Engineer: The target is a bacterial histidine kinase, or possibly one domain of it. What is the site like?

Analyst: It spans helices, strands and loops, with many arginines and some exposed hydrophobic side chains. All structures and outcomes here are computed, with no experimental check.

Engineer: The target sequence is MEPPFPALSGADLDRLGAALLRSAADAIVYSGKDGRIGFWNEGAERLFGFTASEAVGQSLDLIIPERQRARHWEGYDAVMATGESRYGKGDTLSVPALHKDGRRISVEFTIVPVHDENGAMAGMAAVLRDVTARFEEMKALRRQLSGR

The starting minibinder is SRSEELDKIAKRLIKESGFPKEDFFFVLNWLDAFIEKMGMTIEDLANFSFRELKRNPELAERFKEAIREEYGEDDPELYEDLIDLLDYYLAQPQ

Each step edits the incumbent, the best binder so far. The first combines E4R, N29Q, Y71S and D84Q. Binder E4 rests on target R86, N29 grazes R67, Y71 lies against R67, and D84 salt-bridges R143. Does this gain binding?

Analyst: No, it is predicted to lose binding. Q84 hydrogen-bonds to the target's K139 backbone, while the other three only brush the target. Lost packing and charge pairing may both matter.

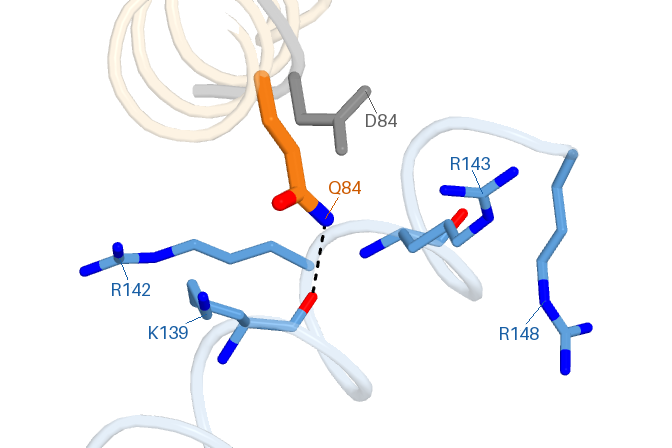
D84Q near target K139, R142 and R143, with the old side chain gray, the new one orange and target residues blue. Here and below, any dashes link polar atoms that lie close in one sampled model; the text goes by what most predictions agree on, which may be fewer bonds.

Engineer: D75P changes a loop aspartate paired with target R104. Tighter or looser?

Analyst: Much looser in the model, with no reliable placement. Proline removes the charge and restricts the backbone; either could be responsible.

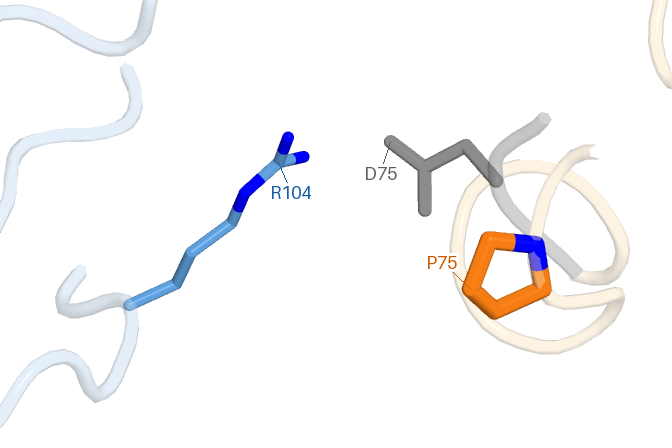
D75P laid onto the earlier design's pose, beside target R104.

Engineer: Take R2Y with K21R. Binder R2 skims target E74, and K21 hydrogen-bonds to T92. Is the binder less effective?

Analyst: Yes, predicted less effective. Y2 still skims E74, and R21 reaches target D91 and the T92 backbone. Binder D7 loses its bridge to target R71, which may offset that gain.

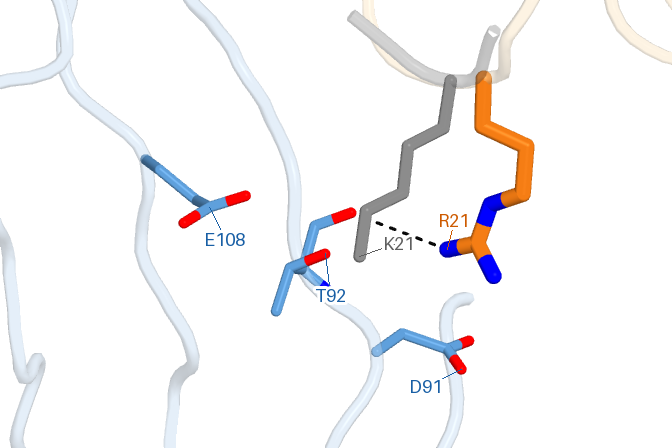
K21R with target D91, T92 and E108.

Engineer: In D81Q with L85I, the aspartate bridges target K139 and the leucine sits on R142. A poorer binder?

Analyst: Yes, far poorer by prediction. Q81 lies against target F135, and I85 keeps R142. The missing salt bridge is a plausible cause, though neither edit is isolated.

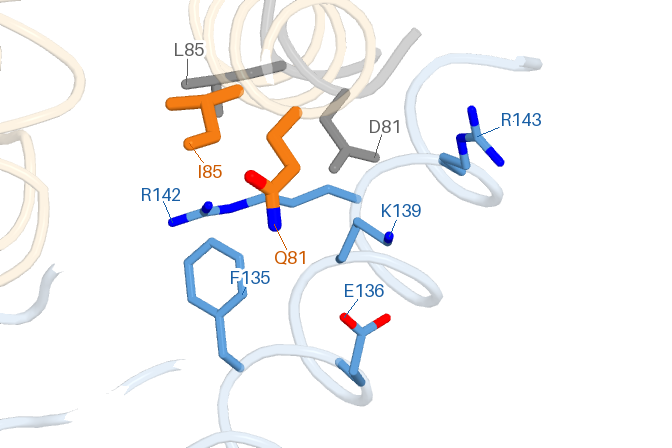
D81Q and L85I facing target F135, K139 and R142.

Engineer: D84K reverses the charge that pairs with target R143. Does that favour binding?

Analyst: The model strongly disfavours it and finds no dependable pose. Lysine is probably repelled by this basic patch.

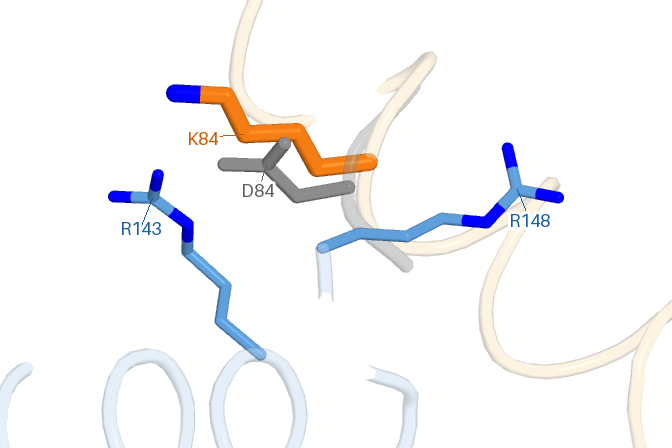
D84K beside target R143 and R148.

Engineer: E4A trims the glutamate resting on target R86. Is that a gain?

Analyst: No, predicted binding is neutral. Alanine makes no lasting contact, so that packing seems dispensable. The starting design remains the incumbent.

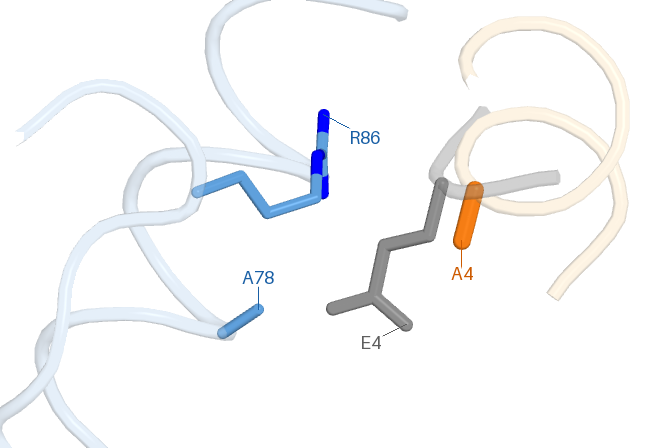
E4A near target A78 and R86.

Engineer: Now D7H, K21Q, D23N and D84S. Binder D7 bridges target R71 and R86, K21 bonds to T92, D23 pairs with R142, and D84 with R143. Tighter or looser?

Analyst: Far looser, as modelled. H7 hydrogen-bonds to target R86, but the others make little or no contact. Removing several acids opposite arginines likely costs too much.

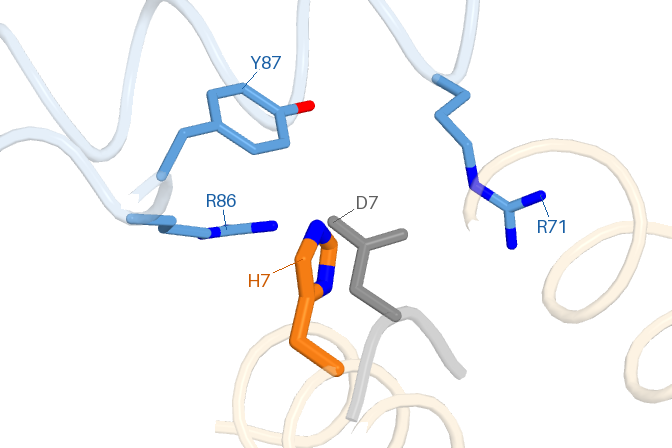
D7H among target R71, R86 and Y87.

Engineer: E22S replaces a glutamate lying against target S94 and F135, close to E108. Does it make the binder less effective?

Analyst: No, more effective in the prediction, so it becomes the incumbent. Serine only brushes S94, while binder F25 gains target V95 and binder E77 pairs with target R104. Relieving repulsion from E108 probably helps.

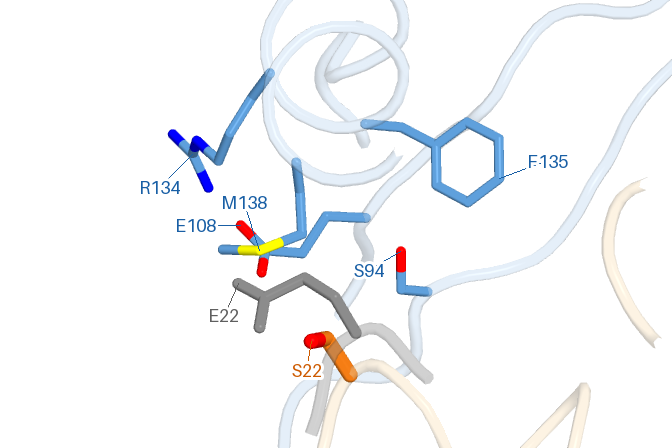
E22S near target S94, E108 and F135.

Engineer: Next come F50L and D84V. Binder F50 has no stable target contact, and D84 now bridges target R143 and R148. Is this poorer?

Analyst: No, it is predicted to bind better, and both edits carry forward. L50 stays off the target. V84 nestles against target K139, R142 and R143, plausibly on their hydrocarbon stems, while binder E80 takes over pairing with R143. The credit cannot be divided between the edits.

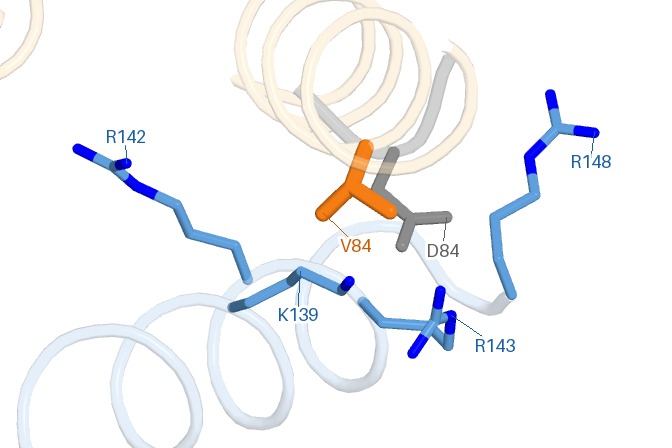
D84V with target K139, R142 and R143.

Engineer: K21L removes a lysine now paired with target D91. Favoured or disfavoured?

Analyst: Heavily disfavoured, computationally. Leucine touches target D91 and L93, but a nonpolar group may sit badly against that carboxylate.

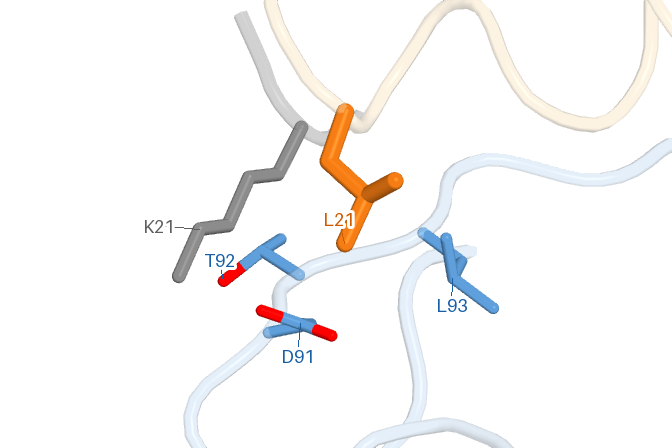
K21L beside target D91, T92 and L93.

Engineer: Consider K21R, F24K, F25K and L28H. Binder K21 pairs with target D91, F24 covers Y87 and L93, F25 covers Q68, V95 and P96, and L28 meets R71. Does binding gain?

Analyst: No, the predicted loss is large, and the pose is uncertain. Swapping hydrophobic packing for positive charge near arginines is a likely cause.

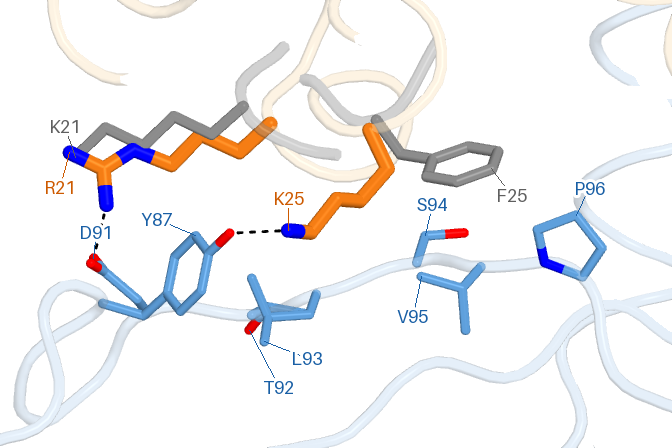
F25K and K21R near target D91, L93, V95 and P96.

Engineer: R2E and L31V change residues with no persistent target contact. Tighter or looser?

Analyst: Neither; predicted affinity about matches the incumbent, which stays. Both new residues remain off the interface. Binder K21 loses its bridge to target D91, so that bridge alone may not explain the K21L result.

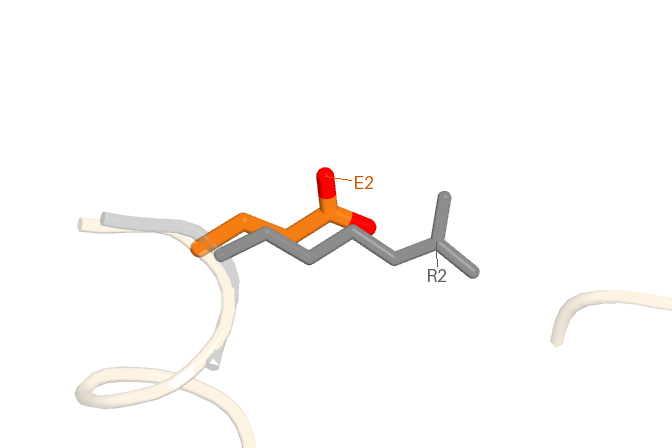
R2E, with no target residue close enough to draw.

Engineer: With D87S and A91Y, the aspartate pairs with target R148 and the alanine touches S146. Less effective?

Analyst: Yes, much less, the model suggests. S87 only grazes target S146, and Y91 lies against it. The lost bridge or the added bulk could be responsible.

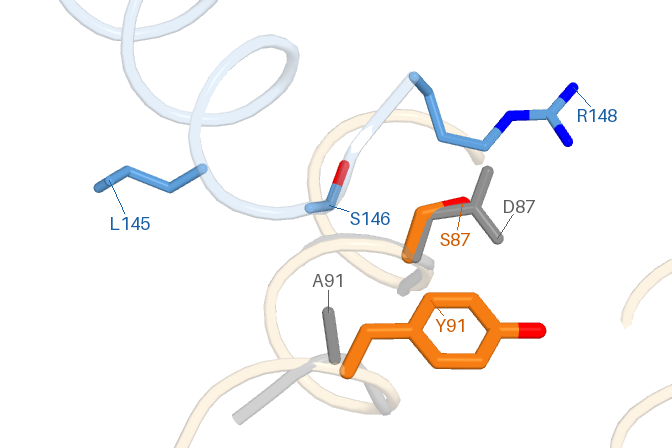
D87S and A91Y by target L145, S146 and R148.

Engineer: L78A shortens a leucine that lightly touches target R67, Q68 and R104. A poorer binder?

Analyst: Yes, predicted poorer. Alanine keeps just a faint contact with R104. Such light contacts explain little; leucine may support the binder's own packing.

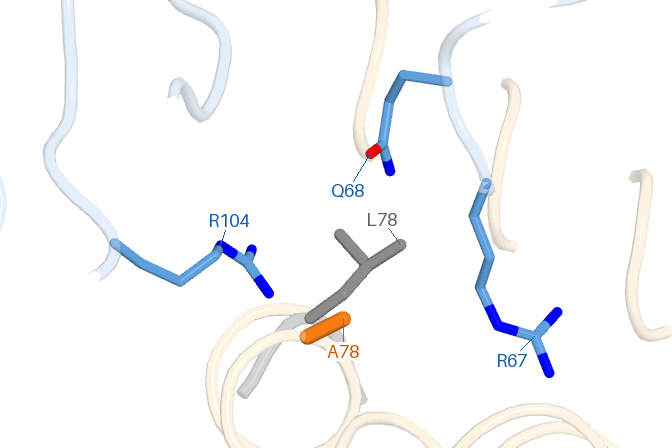
L78A near target R67, Q68 and R104.

Engineer: What about S3N, F24E, F26L and L78M? Binder S3 hydrogen-bonds to target R86, F24 covers Y87 and L93, F26 meets F135, and L78 has those light contacts. Is binding favoured?

Analyst: The prediction favours it, and all four join the incumbent. N3 hydrogen-bonds to target E74. E24 bridges R86 and keeps L93, though it nears the acidic D91. L26 retains F135, and M78 stays peripheral. Binder N29 also gains a hydrogen bond to target Q68. The new polar pairings may help, but no edit is isolated.

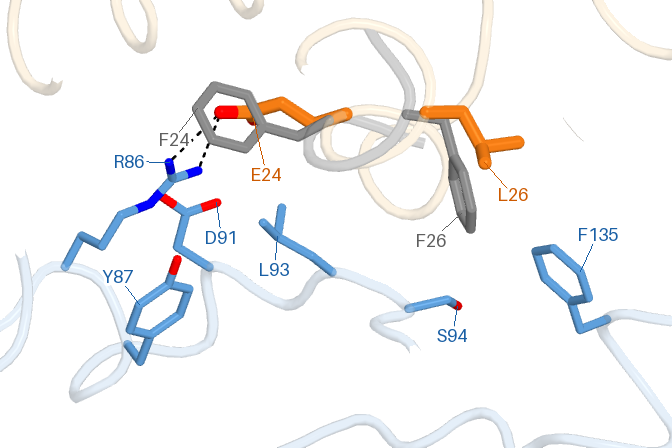
F24E and F26L with target R86, D91, L93 and F135.

Engineer: K11E reverses a lysine that pairs with target D91 but sits near R86. A gain?

Analyst: No, computed binding is about level, so the incumbent keeps lysine. Glutamate pairs with R86 instead, apparently an even trade.

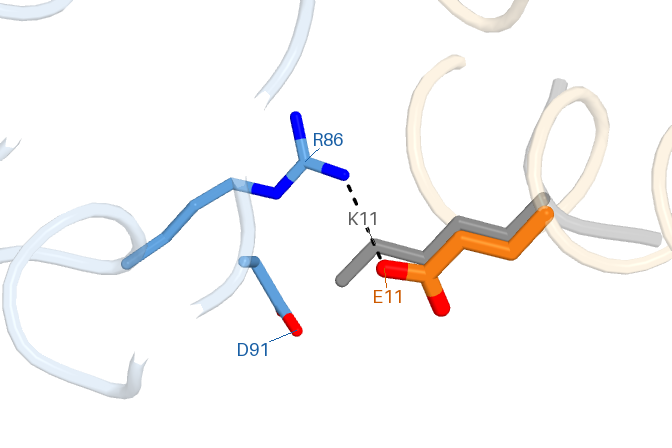
K11E near target R86 and D91.

Engineer: Take L28M, D81L, L85I and D87E. Binder L28 grazes target R71, D81 bridges R104 and K139, L85 sits on R142, and D87 brushes S146. Tighter or looser?

Analyst: Much looser by prediction, and the pose shifts. M28 meets target R71, L81 lies on F135, and I85 leaves R142, which now pairs with binder E87 instead of D23. Losing D81's bridges may matter, but both steps that remove D81 also include L85I.

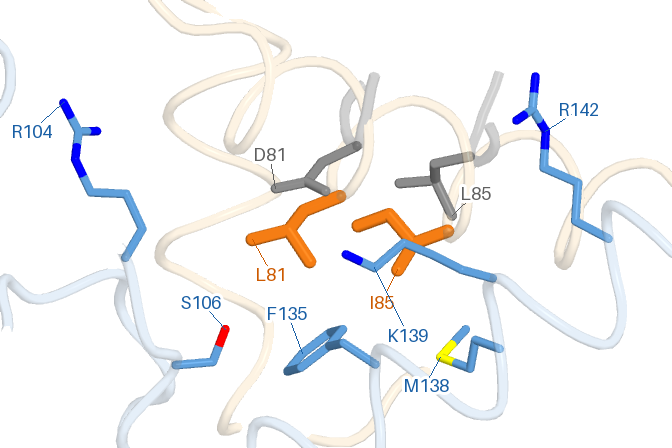
D81L and L85I near target R104, F135, K139 and R142.

Engineer: Which design is best overall?

Analyst: The one carrying S3N, E22S, F24E, F26L, F50L, L78M and D84V. It is predicted to bind far better than the start, with a confidently modelled interface.

Its sequence is SRNEELDKIAKRLIKESGFPKSDEFLVLNWLDAFIEKMGMTIEDLANFSLRELKRNPELAERFKEAIREEYGEDDPEMYEDLIVLLDYYLAQPQ

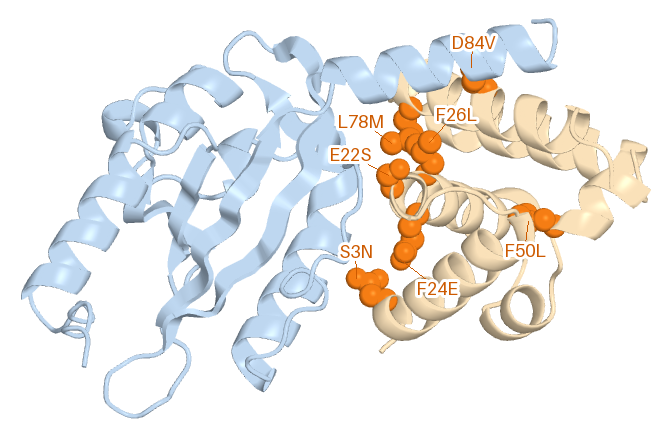
The final complex, target pale blue and binder pale orange, with side chains that differ from the start as orange spheres.

Engineer: So what does this target want?

Analyst: The predictions favour acids facing its basic residues: binder D7 and E24 at target R86, D23 at R142, D32 at R71, E70 at R67, E80 at K139 and R143, and D81 at R104 and K139. They also favour hydrophobic packing, with binder F25 on target V95 and P96, L26 on F135, and V84, L85 and Y88 along the helix bearing R142. Binder position 22 does better as a small, neutral serine, while 4 and 11 tolerate the changes tried.

In the binder, the predictions argue against glutamate at 22, lysine at 84, proline at 75, leucine at 21 and alanine at 78. Stripping several acids at once or making the hydrophobic face of helix 2 basic also fares badly, though that evidence comes from combined edits.